The target is a DUF4248 domain-containing protein from unclassified Bacteroides.

Target sequence: MHQTLTPRSYGVKELASIYFPNIAPASASIRLKRWIRTTPALLTALAETNYRLSSRILTPRQVEIICTEFGQP

Starting antibody Fv, numbered sequentially along each chain: VH: EVQLVESGGGLVQPGGSLRLSCAASGFDISSYGMHWVRQAPGKGLEWVAYIFVSMGSTSYADSVKGRFTISADTSKNTAYLQMNSLRAEDTAVYYCARDDPKIDEDTGLVNLLGAAYWGQGTLVTVSS VL: DIQMTQSPSSLSASVGDRVTITCRASQSIDDFLAWYQQKPGKAPKLLIYSASRLHSGVPSRFSGSRSGTDFTLTISSLQPEDFATYYCQQLYERPRTFGQGTKVEIK

Modelled complex:
Amino acid sequence: MHQTLTPRSYGVKELASIYFPNIAPASASIRLKRWIRTTPALLTALAETNYRLSSRILTPRQVEIICTEFGQP
Amino acid sequence: EVQLVESGGGLVQPGGSLRLSCAASGFDISSYGMHWVRQAPGKGLEWVAYIFVSMGSTSYADSVKGRFTISADTSKNTAYLQMNSLRAEDTAVYYCARDDPKIDEDTGLVNLLGAAYWGQGTLVTVSS
Amino acid sequence: DIQMTQSPSSLSASVGDRVTITCRASQSIDDFLAWYQQKPGKAPKLLIYSASRLHSGVPSRFSGSRSGTDFTLTISSLQPEDFATYYCQQLYERPRTFGQGTKVEIK
């Protein structure tokens, strides 16, 4: 379950399922988006990357930002 | 309430050094990007430096790179601007300001408001 | 770096006039633009964020718009308290450059 993330683009459900492996991917995605929405430091960093909460795909930079704030899954 | 208070300005000779402080209250500076913006007398605003403690990132305007260092002490909730090798053109009022993120609920885009919160400014005069 | 070219550098207008100030970005910045008002001896005050969104507490006579890389601040009916210098700032990347400013004087 736990692994070091490869520096690449991920789907939002894909990344969320790595962080929350014991729930459905759609539920994991909702939880990851809630973490993002409620973390000012993460919102600030993502704002500079044209991030949208509706995005289905995360760029490698956005993945790096999320992993830096939340740690490796 | 969010407040920012700058201090440490003064008169200094060219080549000298000065450290500015930005004391923050009402929020944790480690959770937001913090900026220094300066304004020379009778001139416009110039962005100077940025720190984001949570991401460990800093950046500088080209005009100050190698001479100025932005830092923070989270235990004192204070950001600093160490200014070395000062020049006459560094004469300005120095403001600190906070980034404010905002989610556009219509589009989901995560925006920055820019600087909704500013300090009062502190004057740095570099003169022989 | 992204250059912000603001115009005019100054203008004079009468109370009640429609005033328009423009900024042009040297490259695409999407909607990542803020407008500030600054009165003498004071820190800047945020008016508009995301090119067109009114910041809390700002009078509705202020509005912002975008066409490509051209951005406009409009004051629909100038009031005496609107005497100030106005700045745009791009927020797309660091350095977060400002326009040169527009001084608005009331006749």
């Amino acid at each position: 379950m736990h692994q070091t993330l490869t520096p690449r683009s991920y789907g939002v459900k894909e990344l969320a399922s790595i962080y929350f492996p014991n729930i459905a991917p759609a539920s994991a995605s909702i939880r990851l988006k809630r973490w993002i929405r409620t973390t000012p430091a993460l919102l600030t960093a993502l704002a500079e990357t044209n991030y949208r909460l509706s995005s289905r795909i995360l760029t490698p930079r956005q993945v790096e930002i999320i992993c830096t704030e939340f740690g490796q899954p | 309430e969010v407040q920012l208070v700058e201090s440490g300005g003064g008169l200094v000779q060219p080549g000298g050094s000065l450290r500015l402080s930005c004391a923050a209250s009402g929020f944790d500076i480690s959770s937001y990007g913090m900026h220094w913006v300066r304004q020379a007398p009778g001139k416009g605003l110039e962005w100077v430096a940025y720190i984001f403690v949570s991401m460990g990132s800093t950046s500088y305007a080209d005009s100050v790179k190698g001479r100025f260092t932005i830092s923070a002490d989270t235990s004192k909730n204070t950001a600093y601007l160490q200014m070395n090798s000062l020049r006459a053109e560094d004469t300005a009022v120095y403001y600190c300001a906070r980034d404010d993120p905002k989610i556009d609920e219509d589009t989901g885009l995560v925006n920055l408001l820019g600087a909704a919160y500013w300090g009062q400014g502190t004057l740095v005069t570099v003169s022989s | 770096d992204i250059q912000m070219t603001q115009s005019p550098s100054s203008l004079s207008a009468s109370v009640g006039d429609r005033v328009t100030i423009t900024c042009r970005a040297s490259q695409s910045i999407d909607d990542f633009l803020a407008w500030y008002q600054q009165k003498p001896g004071k820190a800047p005050k945020l008016l508009i964020y995301s090119a067109s969104r009114l910041h809390s507490g700002v009078p509705s006579r202020f509005s912002g718009s975008r066409s490509g890389t051209d951005f406009t601040l409009t004051i629909s009916s100038l009031q005496p308290e609107d005497f100030a210098t106005y700045y745009c700032q791009q927020l797309y990347e660091r350095p977060r450059t400002f326009g040169q400013g527009t001084k608005v004087e009331i006749k």

Every structure and binding outcome here is a computed prediction, not a measurement.

## Trial 1

If I introduce light-chain R94->D, does predicted binding go down?

Yes, it drops. This CDR-L3 arginine forms a salt bridge with target E48, whereas aspartate makes no lasting contact. An acid is probably a poor partner for another acid. The starting design remains the parent sequence.

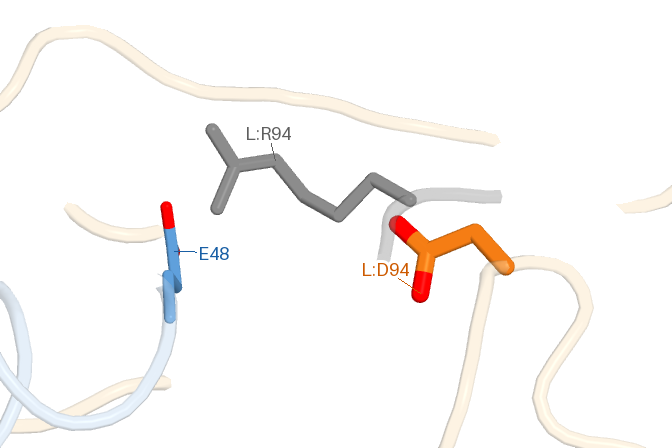
Light-chain R94->D by target E48, with old side chains gray, new ones orange and target residues blue. The close-ups each come from a single predicted structure, whose polar contacts are dashed; some don't hold up in repeat predictions, and the text doesn't count them.

## Trial 2

Can you say whether heavy-chain F52->R/G108->D/L109->T with light-chain D30->S raises predicted binding?

It doesn't; binding is flat. Heavy-chain R52 trades contact with target T44 for a salt bridge to E48, and D108 adds packing against target L53 and S54. However, T109 and light-chain S30 lose target N50, and heavy-chain V110 loses its backbone hydrogen bond to target Y51. Gains and losses may cancel, and nothing is kept.

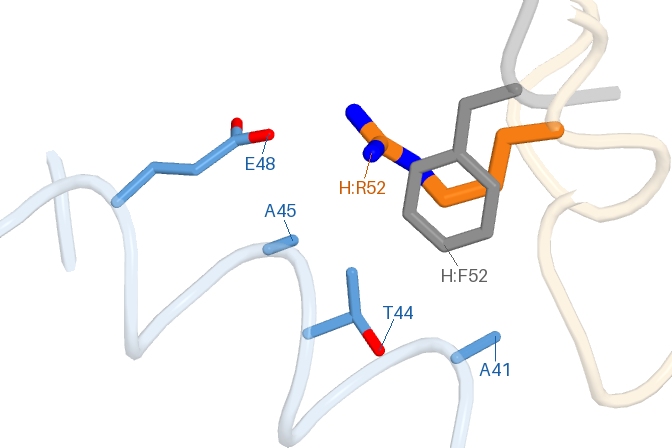
Heavy-chain F52->R with target A41, T44, A45 and E48.

## Trial 3

Is there any predicted binding penalty from heavy-chain D100->E?

None; it's a bonus. Neither acid at this CDR-H3 position steadily touches the target, so contacts don't explain the gain. E100 joins the parent sequence.

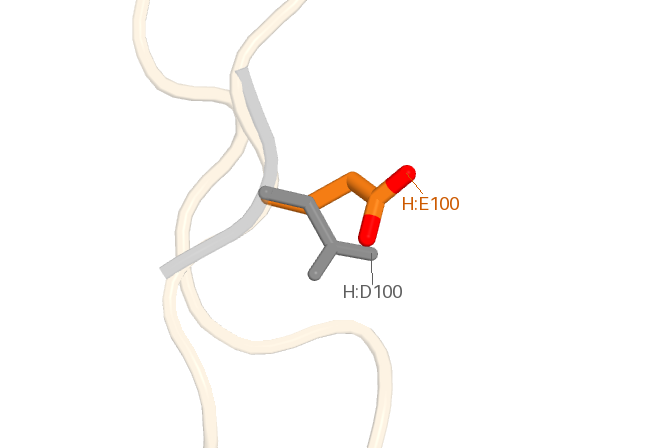
Heavy-chain D100->E, with no target residue close enough to draw.

## Trial 4

What happens to predicted binding with heavy-chain S31->D/G33->S/P101->Y?

It improves, and all three are kept. In CDR-H1, D31 exchanges target A41 for P40, while S33 grazes T44 and E48. In CDR-H3, Y101 spreads across target P40, L43 and T44, more than proline covers. A broad ring plausibly suits this largely nonpolar helical surface, but no substitution can be credited alone.

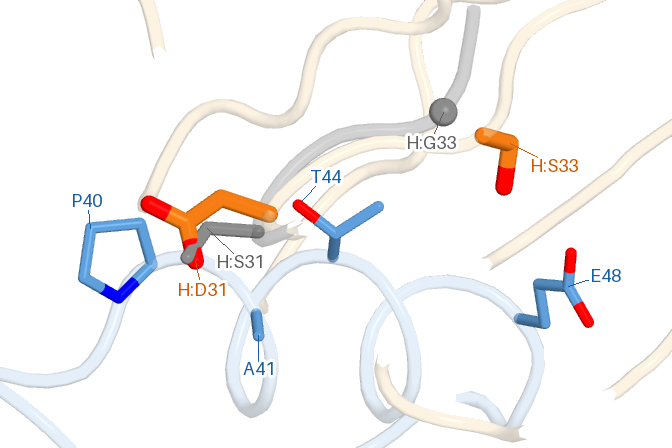
Heavy-chain S31->D/G33->S with target P40, A41, T44 and E48.

## Trial 5

Is light-chain F32->W likely to strengthen binding?

No, it is predicted to be neutral. The CDR-L1 phenylalanine rests against target E48 and N50. Tryptophan retains only E48, while heavy-chain T107 gains a hydrogen bond to target S54. The larger ring offers no apparent advantage, so F32 stays.

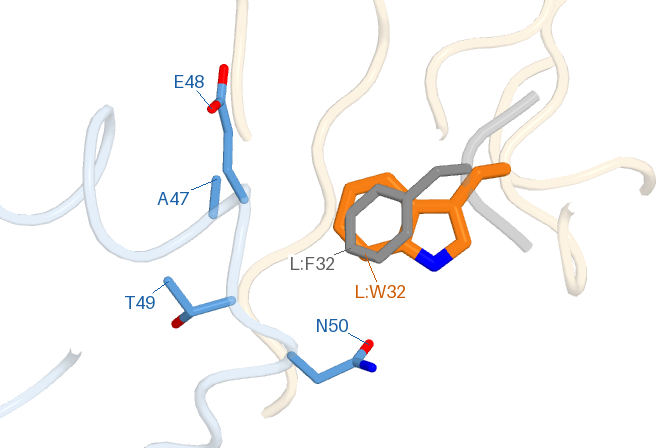
Light-chain F32->W beside target A47, E48, T49 and N50.

## Trial 6

If I introduce heavy-chain F52->V, does predicted binding go down?

Yes, steeply, and the variant cannot be placed reliably on the target. This CDR-H2 ring lies over target A41, T44 and A45. Valine is also hydrophobic, but probably too short to cover these small residues. F52 stays.

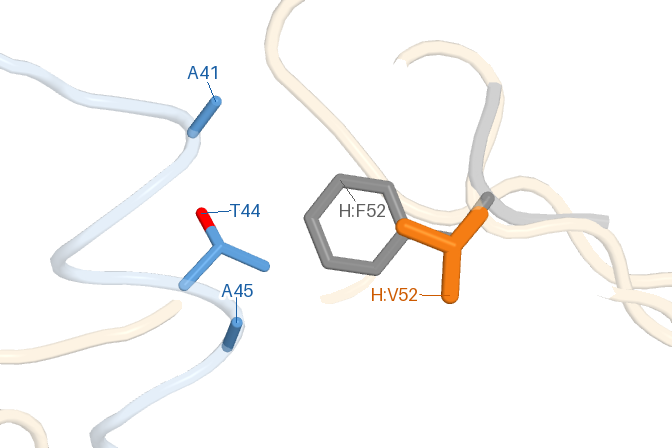
Heavy-chain F52->V, overlaid on the earlier pose, with target A41, T44 and A45.

## Trial 7

Can you say whether heavy-chain D31->V/S33->P/F52->Q/L112->I raises predicted binding?

It doesn't; it lowers it sharply, and the set is dropped. V31, P33 and I112 all find target contacts. Q52 hydrogen-bonds to target T44 but gives up A41, while heavy-chain Y101 slips off target P40 and L43. Weakened aromatic packing may be responsible, though four simultaneous changes leave that uncertain.

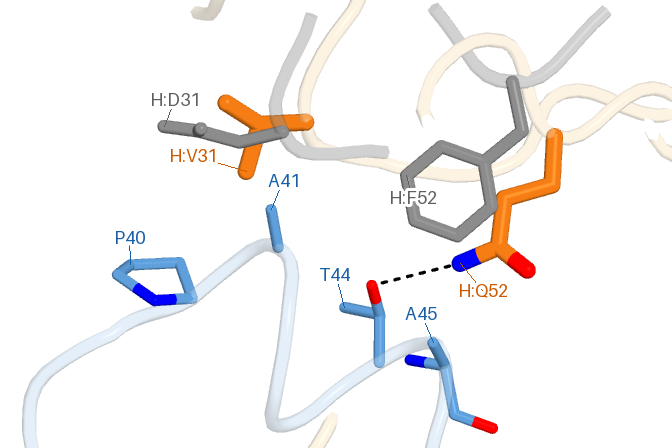
Heavy-chain D31->V/F52->Q with target P40, A41, T44 and A45.

## Trial 8

Is there any predicted binding penalty from heavy-chain N111->H?

None; binding improves, and H111 enters the parent sequence. Both CDR-H3 residues only brush target A47, and heavy-chain T107 even loses a hydrogen bond to target R52. The contacts leave this gain unexplained.

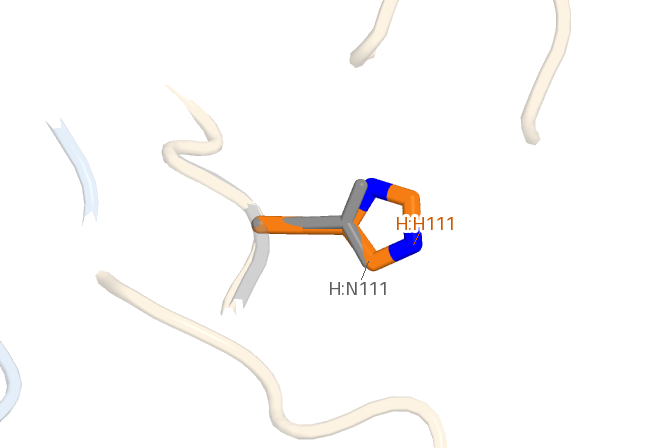
Heavy-chain N111->H, with no target residue near enough to show.

## Trial 9

What happens to predicted binding if we go with heavy-chain E105->W?

It is roughly unchanged. A CDR-H3 salt bridge with target R37 gives way to packing against R37 and L53. Arginine offers both a charge and a surface for a ring, so the exchange may be even. E105 stays.

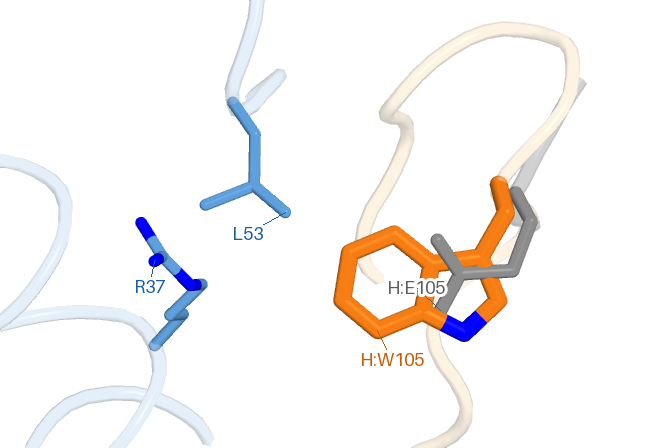
Heavy-chain E105->W with target R37 and L53.

## Trial 10

Is light-chain R94->W likely to strengthen binding?

No, it is predicted to weaken it. Tryptophan removes a positive charge near target R61, but it forfeits the salt bridge and hardly reaches target E48. As with aspartate, losing the polar link to E48 seems costly. The substitution is dropped.

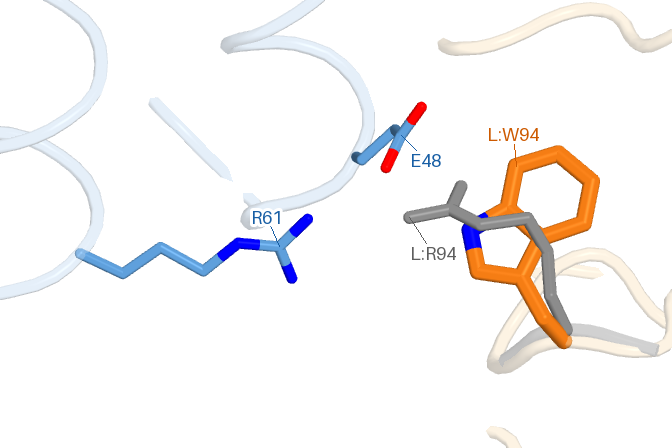
Light-chain R94->W with target E48 and R61.

## Trial 11

If I introduce heavy-chain I29->L/T58->I/G108->E with light-chain R94->Y, does predicted binding go down?

No, it goes up, and all four are kept. Heavy-chain E108 preserves glycine's backbone hydrogen bond to target L53, packs against L53 and S54, and hydrogen-bonds to the S54 backbone. Light-chain Y94 hydrogen-bonds to target E48 without placing a positive charge near R61. Either could help, but neither is tested alone. Heavy-chain positions 29 and 58 stay out of steady contact, and E105 loses its salt bridge to target R37.

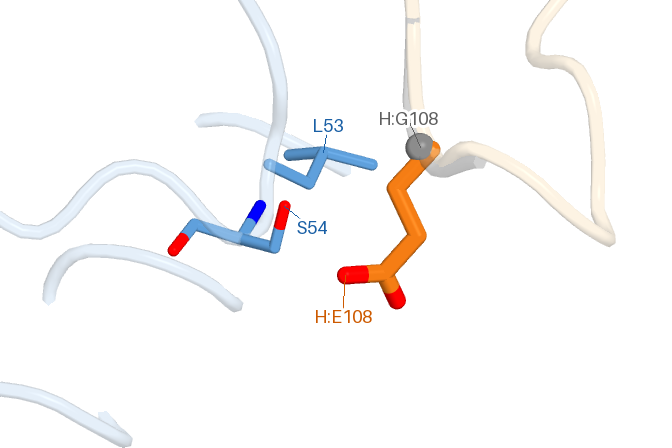
Heavy-chain G108->E with target L53 and S54.

## Trial 12

Can you say whether heavy-chain I103->V/L112->F with light-chain F32->L raises predicted binding?

It doesn't; binding falls sharply, with no dependable model of the complex. In the parent sequence, heavy-chain I103 meets target L43 and L53, L112 meets A47 and E48, and light-chain F32 meets E48 and N50. All remain hydrophobic, so shape probably matters, though the culprit is unknown. None is kept.

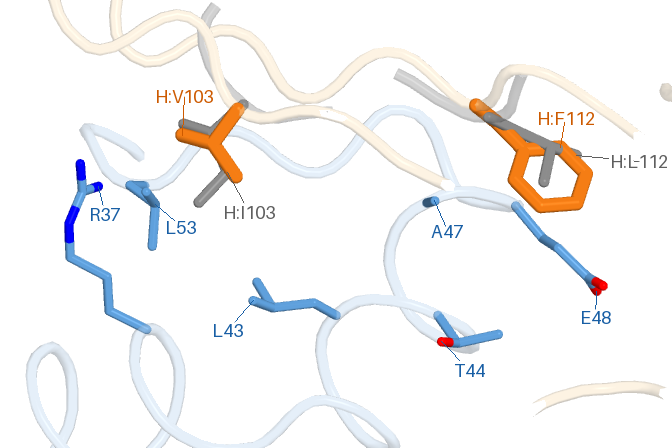
Heavy-chain I103->V/L112->F, overlaid on the earlier pose, near target L43, A47, E48 and L53.

## Trial 13

Is there any predicted binding penalty from heavy-chain D31->S?

None, and no bonus either. Restoring serine loses target P40 but preserves the A41 contact and the backbone hydrogen bond to T44. The charge seems dispensable here, hinting that trial 4 owes more to its other substitutions. D31 stays.

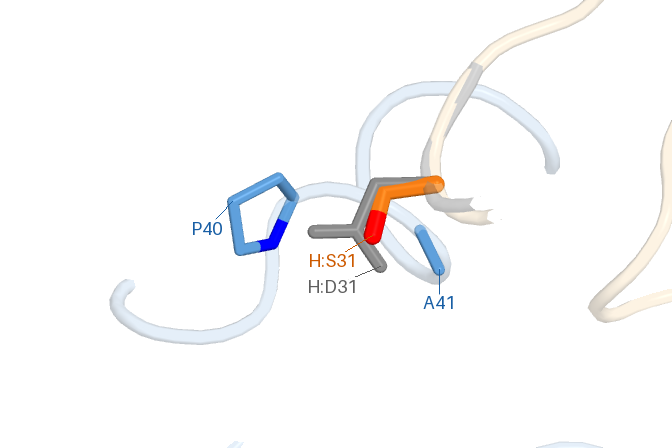
Heavy-chain D31->S with target P40 and A41.

## Trial 14

What happens to predicted binding with heavy-chain H111->T?

It gets weaker, so H111 stays. Threonine skims target A47 just as histidine does, but heavy-chain Y101 loses target P40 and L112 loses target E48. Histidine may act indirectly, supporting the loop's shape better than threonine or asparagine.

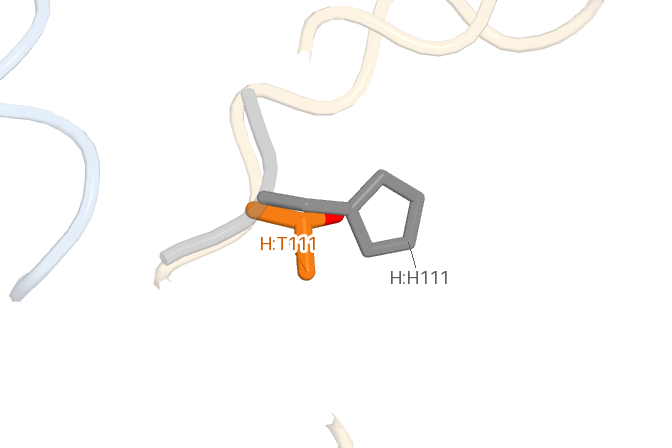
Heavy-chain H111->T, with no target residue within drawing range.

## Trial 15

Is heavy-chain I103->D likely to strengthen binding?

No, it is predicted to weaken it greatly, and the binding geometry becomes uncertain. Isoleucine sits against target L43 and L53. Aspartate would remove that nonpolar contact and put a charge against two leucines, which is probably costly. I103 stays.

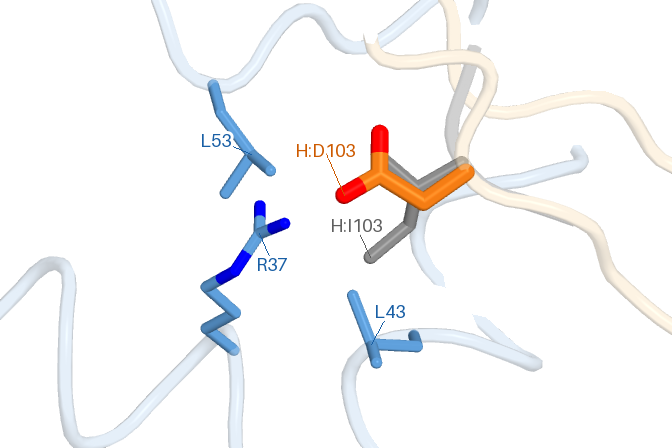
Heavy-chain I103->D, overlaid on the earlier pose, with target R37, L43 and L53.

## Trial 16

If I introduce heavy-chain Y32->L/T107->E/H111->Y, does predicted binding go down?

Yes, heavily, and no trustworthy placement emerges. In the parent sequence, Y32 leans on target P40, T107 makes a backbone hydrogen bond with target R52, and H111 has already proved sensitive. Any of the three changes could be to blame, and all are discarded.

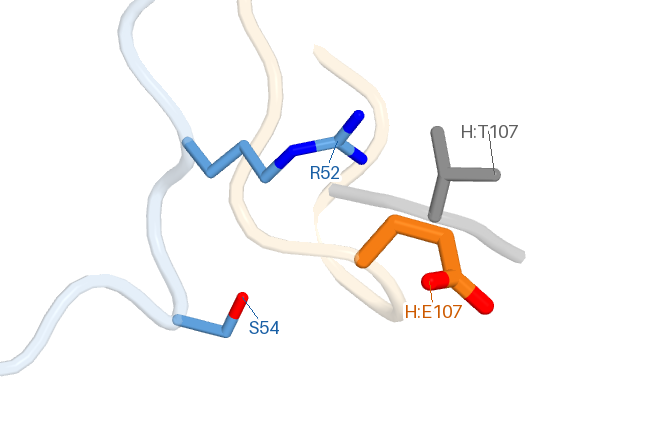
Heavy-chain T107->E, overlaid on the earlier pose, with target R52 and S54.

## Trial 17

Can you say whether heavy-chain Y101->W raises predicted binding?

It doesn't; binding is level. Tryptophan covers the same target P40, L43 and T44, and its added hydrogen bond to T44 brings no evident gain. Either ring appears to fit, and Y101 stays.

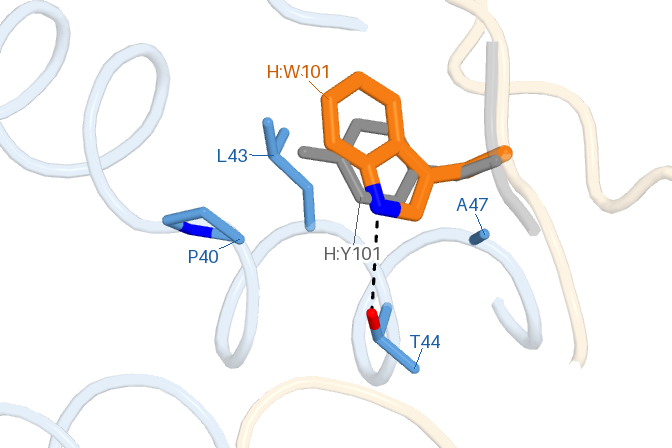
Heavy-chain Y101->W with target P40, L43, T44 and A47.

## Trial 18

Is there any predicted binding penalty from heavy-chain Y101->I?

Yes, there is a penalty. Isoleucine keeps target L43 and T44 but exchanges P40 for A47, and heavy-chain L112 loses target E48. Together with the tryptophan result, this suggests that a broad ring reaching P40 matters. Y101 stays.

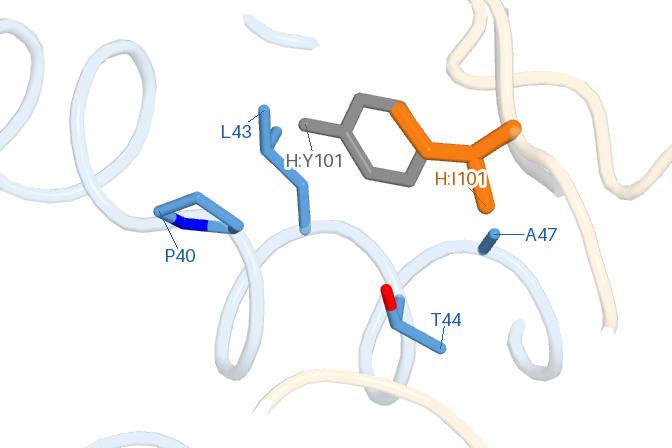
Heavy-chain Y101->I with target P40, L43, T44 and A47.

## What the target wants

The best design is the parent sequence from trial 11, carrying heavy-chain I29->L/S31->D/G33->S/T58->I/D100->E/P101->Y/G108->E/N111->H and light-chain R94->Y. It is predicted to bind far better than the start, with a confidently modelled interface.

Final sequence: VH: EVQLVESGGGLVQPGGSLRLSCAASGFDLSDYSMHWVRQAPGKGLEWVAYIFVSMGSISYADSVKGRFTISADTSKNTAYLQMNSLRAEDTAVYYCARDEYKIDEDTELVHLLGAAYWGQGTLVTVSS VL: DIQMTQSPSSLSASVGDRVTITCRASQSIDDFLAWYQQKPGKAPKLLIYSASRLHSGVPSRFSGSRSGTDFTLTISSLQPEDFATYYCQQLYEYPRTFGQGTKVEIK

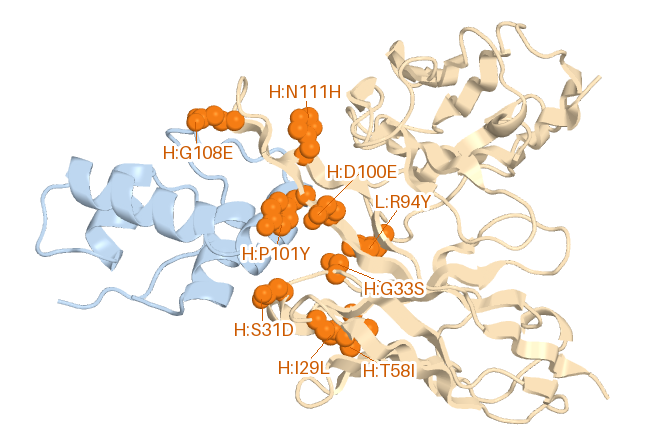
The final complex, with the target pale blue, the binder pale orange and side chains that differ from the start as orange spheres.

The predictions favor broad nonpolar coverage of the target helix from P40 to A47: phenylalanine at heavy-chain 52, tyrosine or tryptophan at 101, and isoleucine at 103 between target L43 and L53. Heavy-chain Y32, M55, V110 and L112 and light-chain F32 complete the packing, though their individual importance is less certain.

Along target Y51 to S54, the favored design makes backbone hydrogen bonds through heavy-chain T107, E108 and V110. At target E48, it pairs light-chain R96 with a polar partner at 94, either arginine or, in the best combination, tyrosine. The predictions also prefer heavy-chain E100 and H111 despite little direct contact, while heavy-chain 31 and 105 tolerate some change.

They argue against valine at heavy-chain 52, an acid at 103, isoleucine at 101, threonine at 111, and aspartate or tryptophan at light-chain 94.